# Side-chain changes in a minibinder for a TIGR02646 family protein

A proline, its rigid ring set where a loop entered a helix, marked the site on this target, a TIGR02646 family protein from Pseudomonadota. The binder was a three-helix protein of 65 residues. Every verdict on binding here came from a prediction about the interface, and the structures too were computed rather than measured.

Target sequence: MLSQLVKEQAGLCAYTLKQIVHRDGKWQAHIEHILPRSQHDADSSVSWTNLLACVPQPGGACEYGAVRKSAYDPAQNPFVSPTMRGLAVHFRFRENGEIEGLTPEAVDTSAPGVLNLNHIALVNDRGAKILSALGRRPSAAAARRRAEELRKPDRSGNMEPYCEAVAQVLEVYAIRLERKAARIGGAKRR

Starting binder: MKFQTEEGQKEKERIYFKYKEDLKKAKTPEEKKQAFLDYLESKDKFYEENGGDAEGYAKRYEALN

Modelled complex:
């Protein structure tokens, strides 16, 4: 069950996009219930559409993501289902690694009392990936190609950690370069 | 950038808290929508004033909703 969820999620935590590591024969993840078991019957709580793979491993402590969400119930409260398409519609990632909600449900989903997606560890991790991508000083075209690549699984069916965060920032970077080139008549660098 | 400082993080927290207070007072769907638009405008203004890019979040949301 967990291995199939990890495969469907391209090796990424559903809520945080952290890489799910396989170590010593075990996934460093647990099965997350979108609708919490404490507030829902057993049949609905085990529906495949209600299950995600999330970091950390079972019993692990974590100040963000699924462990932070805990008993927060999407049937009674605003929540954005974690899909790659929904992520792009509902959230904007900033260059420093912060995430911003574009809709009421996204603002609440990312808030400290729910997923806590601006926890300093997540911001730093996303920021580091973004900095690495921008540090290559790509052309606008190269940045757009890299953003497109990041949104697709590789040959092993995996995606890079924090892929959407990096992709969005690269797209904004490309637009800024293109606007600068239009003003200067194409004399710009990057 | 100022928005990444402890002071900036506290200001973003105050903006979010203000939004949640406005939501508690809102009685109609229109008032709830306005509370969220006010929040997005405050976020846009915060970044504009603190060296971040103002994304036009309020205008984007209003156009789609």
């Amino acid at each position: 069950m967990l291995s199939q969820l990890v495969k469907e999620q391209a090796g990424l935590c559903a809520y945080t996009l952290k890489q799910i590591v396989h170590r010593d024969g075990k996934w460093q993840a647990h099965i997350e219930h979108i609708l919490p078991r404490s507030q829902h019957d057993a049949d609905s709580s085990v529906s495949w559409t209600n299950l995600l793979a999330c970091v950390p491993q079972p019993g692990g402590a974590c100040e963000y993501g699924a462990v932070r969400k805990s008993a927060y119930d999407p049937a009674q409260n605003p929540f954005v289902s974690p899909t790659m398409r929904g992520l792009a519609v509902h959230f904007r990632f900033r260059e420093n690694g912060e995430i911003e909600g574009l809709t009421p449900e996204a603002v609440d989903t990312s808030a400290p009392g729910v997923l806590n997606l601006n926890h300093i560890a997540l911001v730093n991790d996303r920021g580091a990936k973004i900095l690495s991508a921008l540090g290559r000083r790509p052309s606008a075209a190269a940045a757009r190609r890299r953003a497109e690549e990041l949104r697709k699984p590789d040959r092993s069916g995996n995606m890079e950690p924090y892929c959407e965060a990096v992709a969005q920032v690269l797209e904004v970077y490309a637009i800024r370069l293109e606007r600068k080139a239009a003003r200067i008549g194409g004399a710009k660098r990057r | 950038m100022k928005f990444q400082t402890e002071e900036g993080q506290k200001e973003k927290e105050r903006i979010y808290f203000k939004y949640k207070e406005d939501l508690k007072k809102a009685k109609t769907p229109e008032e709830k929508k306005q509370a969220f638009l006010d929040y997005l405008e405050s976020k846009d203004k915060f970044y504009e004033e603190n060296g971040g890019d103002a994304e036009g979040y309020a205008k984007r949301y209003e156009a789609l909703n």

The target's Pro104 lay between Leu102 and Val107 in a nonpolar patch, with acidic Glu98, Glu100 and Asp108 and basic Arg92 and Arg94 also lining the site. All changes were in the binder, and each variant was built from and compared with the reference, the best design up to that point.

## Gln4 to Leu and Glu55 to Gln

These two loop changes left predicted affinity about the same. Before and after, position 4 only grazed the target's Asn96 and position 55 its Arg94, although Gln55 also brushed Arg176. Neither made a firm contact, and the starting design remained the reference.

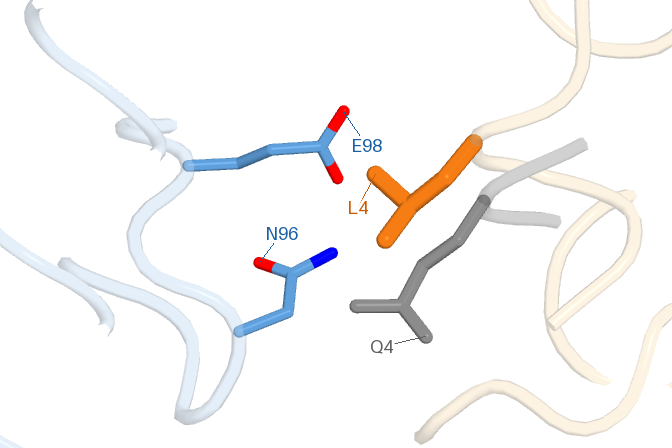
Gln4 to Leu, with the old side chain in gray, the new in orange, and target Asn96 and Glu98 in blue. Dashes in these pictures mark polar contacts in a single prediction; a bond that most other predictions lack is treated as absent in the text.

## Phe36 to His and Tyr47 to Arg

This pair in helix 2 was predicted to destabilize the complex severely and was dropped. Phe36 had rested against the target's Leu102, Thr103, Pro104 and Val107, while Tyr47 lay on Arg94 and hydrogen-bonded to Glu98 and Glu100. The variant could not be placed reliably. Polar histidine may have suited the patch poorly, and the new arginine may have repelled Arg94.

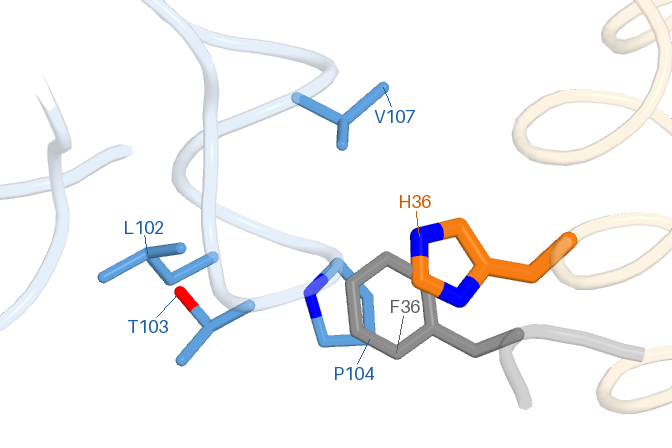
Phe36 to His, with target Leu102, Thr103, Pro104 and Val107.

## Lys43 to Arg and Glu55 to Gln

Together, Arg43 and Gln55 were expected to enhance affinity greatly, and the variant became the reference. In helix 2, Lys43 had formed a salt bridge with the target's Glu100. Arginine instead lay against Glu100 and hydrogen-bonded to the Gly101 backbone, while the binder's Tyr47 lost its bond to Glu100.

Gln55 still only skimmed the target's Arg94 and had already appeared in a neutral variant. Arginine, with its longer reach and extra hydrogen-bond donors, was therefore the likelier cause, though it was never tested alone.

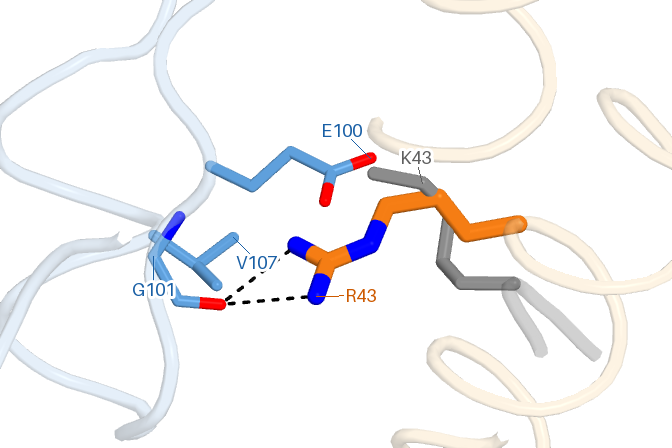
Lys43 to Arg, with target Glu100, Gly101 and Val107.

## Phe3 to Asp and Phe36 to Leu

With Asp3 and Leu36, the design was far less likely to bind, by the model, and was set aside. Loop residue Phe3 had made only glancing contact with the target's Asn96 and Glu98, whereas Phe36 covered the nonpolar patch. No dependable structure emerged, but leucine may have been too small to replace that broad ring.

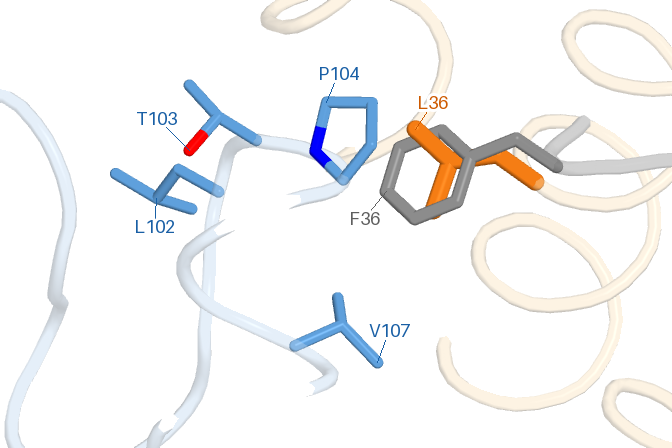
Phe36 to Leu beside target Leu102, Thr103, Pro104 and Val107.

## Tyr16 to Arg and Leu40 to Ala

These changes were expected to reduce affinity sharply, so the reference stood. From helix 1, Tyr16 had laid its ring on the target's Val107 and Ala111 and hydrogen-bonded to Asp108. Leu40, in helix 2, scarcely reached the target's Gly101. The new arrangement was uncertain, but arginine, despite complementing Asp108 in charge, probably could not reproduce the ring's packing.

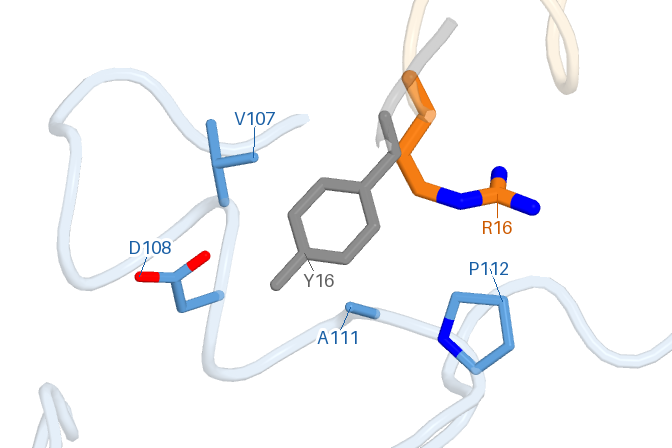
Tyr16 to Arg, with target Val107, Asp108, Ala111 and Pro112.

## Phe17 to Tyr and Asp53 to Glu

This conservative pair was predicted to stabilize the complex, and both changes were carried forward. Phe17 in helix 1 had lacked a consistent partner, while tyrosine lightly touched the target's Pro112 and Gly113. Loop residue 53 kept its backbone hydrogen bond to the target's Arg94. Such small differences did not clearly explain the gain.

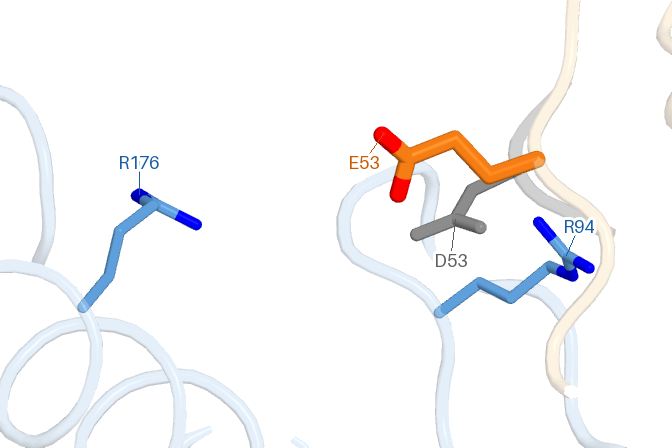
Asp53 to Glu, with target Arg94 and Arg176.

## Phe36 to Tyr and Arg60 to Leu

By the model, this variant was less likely to bind, and it was not kept. Tyr36 held on to the target's Thr103 and Pro104 but no longer packed against Leu102 or Val107, suggesting that its hydroxyl fitted the patch poorly. Leu60 removed a helix 3 positive charge near the target's Arg92 but found no lasting contact.

Elsewhere, the binder's Arg43 lost its bond to Gly101 and Tyr61 left Pro104. A new salt bridge from Glu53 to the target's Arg176, and packing of Gln55 against its Arg94, evidently did not compensate.

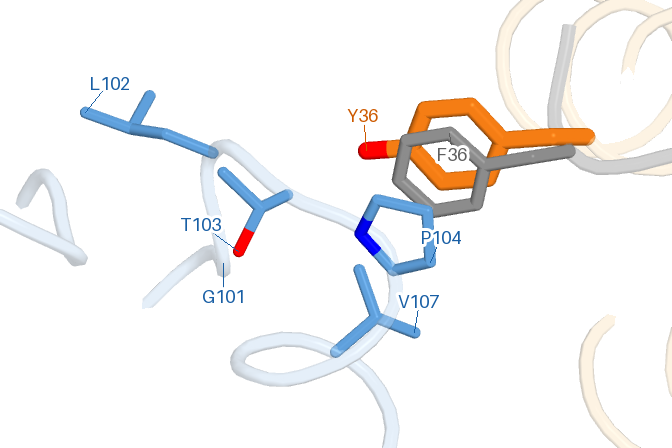
Phe36 to Tyr, with target Gly101, Leu102, Thr103, Pro104 and Val107.

## Lys12 to Gln and Tyr19 to Lys

These helix 1 changes were predicted to destabilize the complex strongly and were discarded. Lys12 had formed a salt bridge with the target's Glu98, while Tyr19 only brushed Pro104 and Asp108. The model settled on no clear arrangement. Neutral glutamine could not preserve the charge pair, a plausible cause, though Lys19 may have contributed.

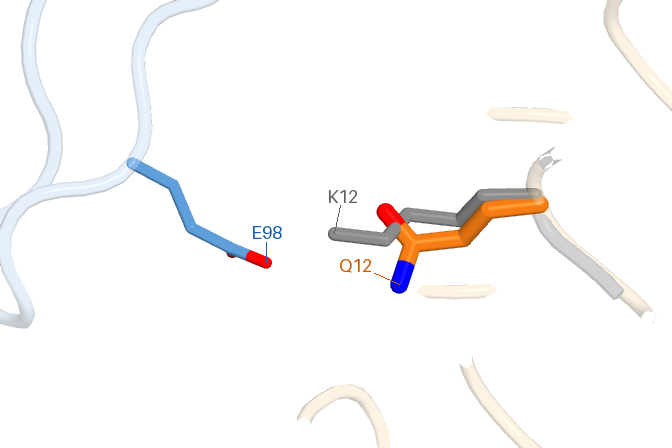
Lys12 to Gln near target Glu98, with the variant laid onto the earlier design's pose.

## Phe36 to Gln and Gln55 to Lys

Expected affinity fell steeply with Gln36 and Lys55, leaving the reference unchanged. The variant had no trustworthy placement, but an amide was probably a poor substitute for a ring on the nonpolar patch. Lysine also added positive charge where Gln55 had grazed the target's Arg94 and Glu100.

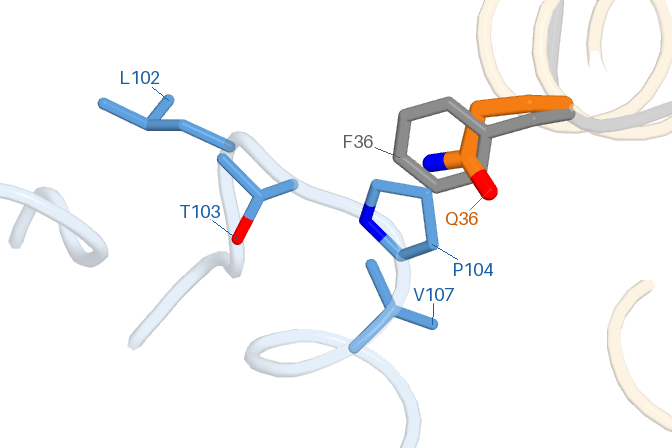
Phe36 to Gln, overlaid on the earlier design's pose, with target Leu102, Thr103, Pro104 and Val107.

## Phe36 to Val and Arg43 to Ser

Shortening both side chains made binding much less likely, by the model, and neither change was retained. In the reference, Phe36 spanned the patch, and Arg43 now had a salt bridge to the target's Glu100 as well as its bond to Gly101. The new contacts could not be established, but valine and serine probably lacked the reach.

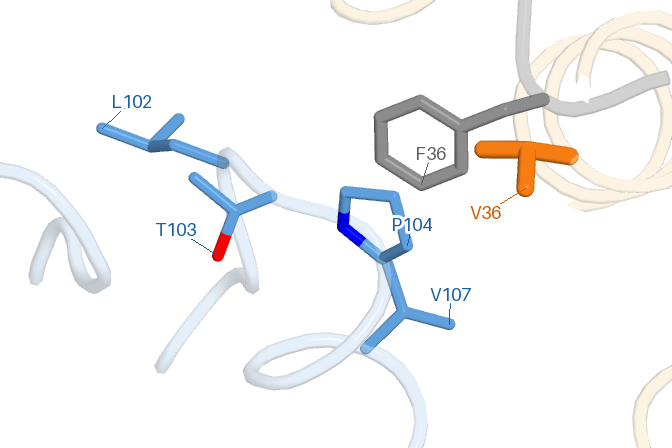
Phe36 to Val, with target Leu102, Thr103, Pro104 and Val107.

## Tyr39 to Ile and Arg43 to Tyr

This helix 2 pair was expected to reduce affinity greatly and was dropped. Tyr39 had leaned on the target's Val107, and isoleucine offered a different shape, while tyrosine at 43 had no positive charge for the target's Glu100. Without a reliable structure, either loss remained a possible cause.

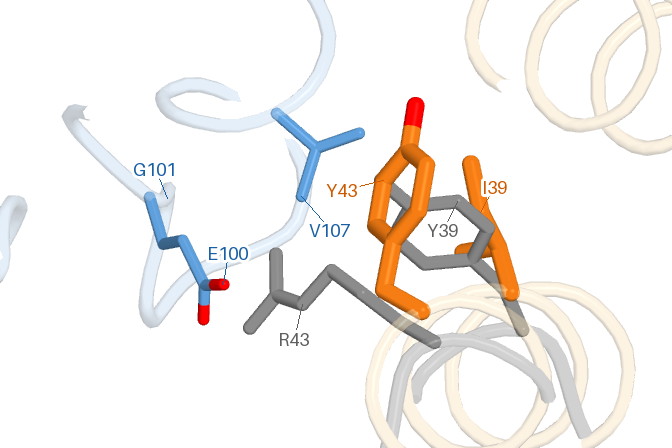
Arg43 to Tyr and Tyr39 to Ile, with target Glu100, Gly101 and Val107.

## Phe3 to Ile and Gln4 to Leu

Changing these loop neighbors was predicted to stabilize the complex, giving a new reference. Phe3 had by then packed against the target's Asn96 and Glu98, and Gln4 against Asn96. Ile3 touched them only lightly, but Leu4 covered both and reached nonpolar Val123. The binder's Glu53 also gained a salt bridge to Arg176.

Leu4 had brought no gain when paired with Gln55 earlier, so any benefit may have depended on Ile3 or the other accumulated changes.

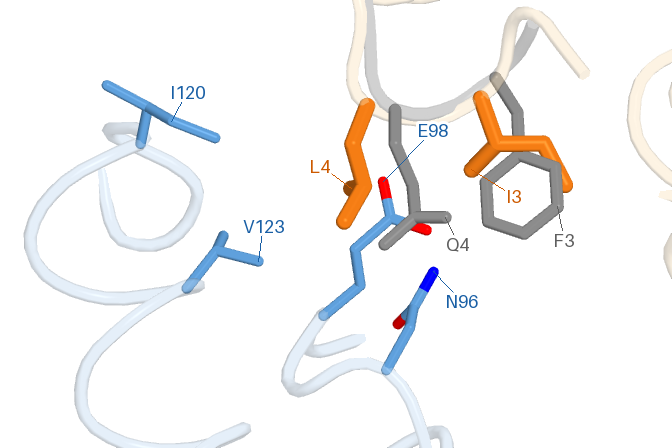
Gln4 to Leu and Phe3 to Ile, with target Asn96, Glu98, Ile120 and Val123.

## Tyr19 to Met and Tyr39 to Phe

The model rated this variant far less likely to bind, and the reference stayed. Met19 traded faint contacts with the target's Pro104 and Asp108 for packing against Val107, which Phe39 also retained. The binder's Tyr16 and Lys20 gained packing against Asp108, but its Tyr57 lost a hydrogen bond to Glu100 and Tyr61 left Pro104. Those helix 3 losses hinted at a shifted fit without fully explaining so large a drop.

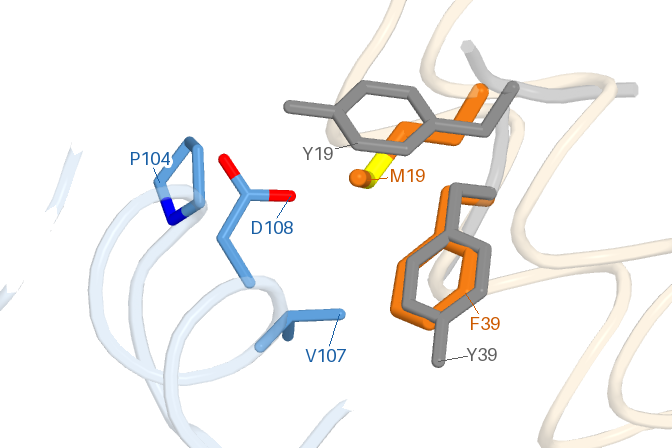
Tyr19 to Met and Tyr39 to Phe, with target Pro104, Val107 and Asp108.

## Asp44 to Ala and Tyr61 to Glu

Ala44 and Glu61 were expected to reduce affinity and were not adopted. Alanine gave up a marginal helix 2 contact with the target's Arg94, and glutamate lost the packing of Tyr61 against Pro104. The binder's Phe36 and Tyr57 also came off Leu102, and Tyr57 lost its bond to Glu100. Aromatic rings often sit well on proline, so Tyr61 may have steadied this whole edge.

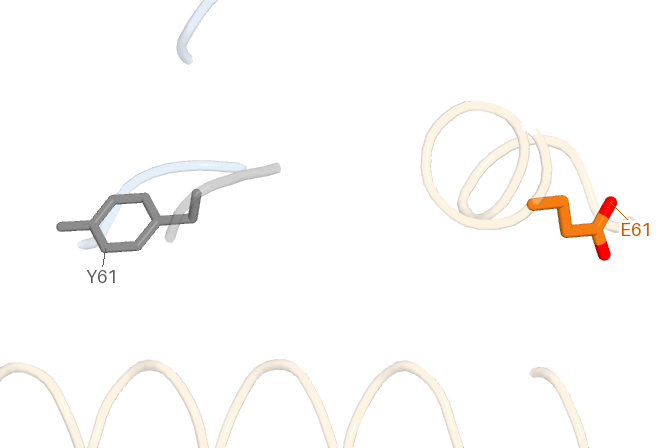
Tyr61 to Glu, with the old binder laid onto the new pose and no target residue near enough to draw.

## Lys12 to Arg and Phe36 to Leu

A large destabilization of the complex was predicted for this pair, and the reference held. No reliable placement was found. Arginine preserved the charge that had paired with the target's Glu98, so suspicion fell more on the missing Phe36 ring, although neither change was isolated.

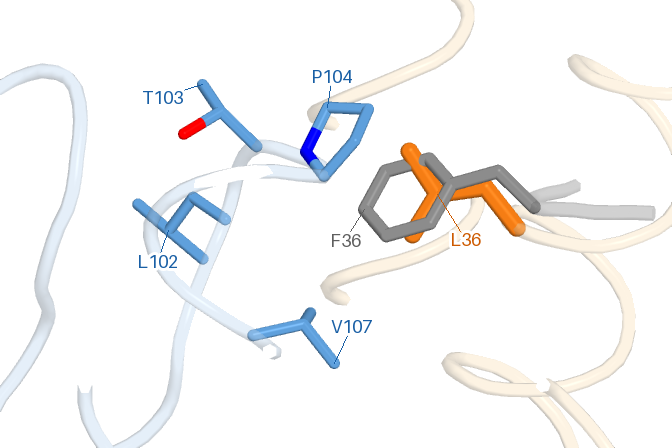
Phe36 to Leu, with target Leu102, Thr103, Pro104 and Val107.

## The resulting design

The best design combined Phe3 to Ile, Gln4 to Leu, Phe17 to Tyr, Lys43 to Arg, Asp53 to Glu and Glu55 to Gln. By the model, it was far more likely to bind than the start, and its interface was predicted with confidence.

Final binder: MKILTEEGQKEKERIYYKYKEDLKKAKTPEEKKQAFLDYLESRDKFYEENGGEAQGYAKRYEALN

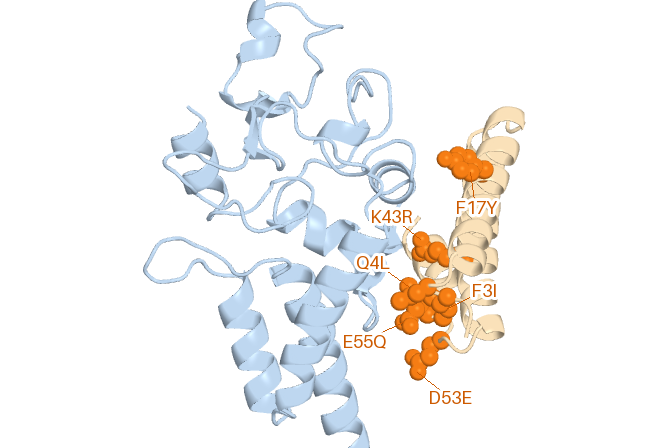
The final complex, with the target pale blue, the binder pale orange and side chains that differ from the start as orange spheres.

## What the predictions favored

The predictions favored aromatic cover for the target's nonpolar surface: binder Phe36 across the patch, Tyr16 and Tyr39 on Val107, Tyr57 on Leu102 and Tyr61 on Pro104. Around it, binder Lys12, Lys20 and Arg43 supplied positive partners for Glu98, Asp108 and Glu100, respectively, with arginine also reaching the Gly101 backbone. Binder Tyr47 added a hydrogen bond to Glu98, Leu4 a nonpolar contact with Val123, and Glu53 an acidic partner for Arg176.

Because changes came in pairs, individual effects remained inferences. The most consistent warning was against replacing Phe36, since every variant with His, Leu, Tyr, Gln or Val there fared worse. The predictions also disfavored variants that removed the positive charge at 12 or 43, or gave up tyrosine at 16, 19, 39, 47 or 61.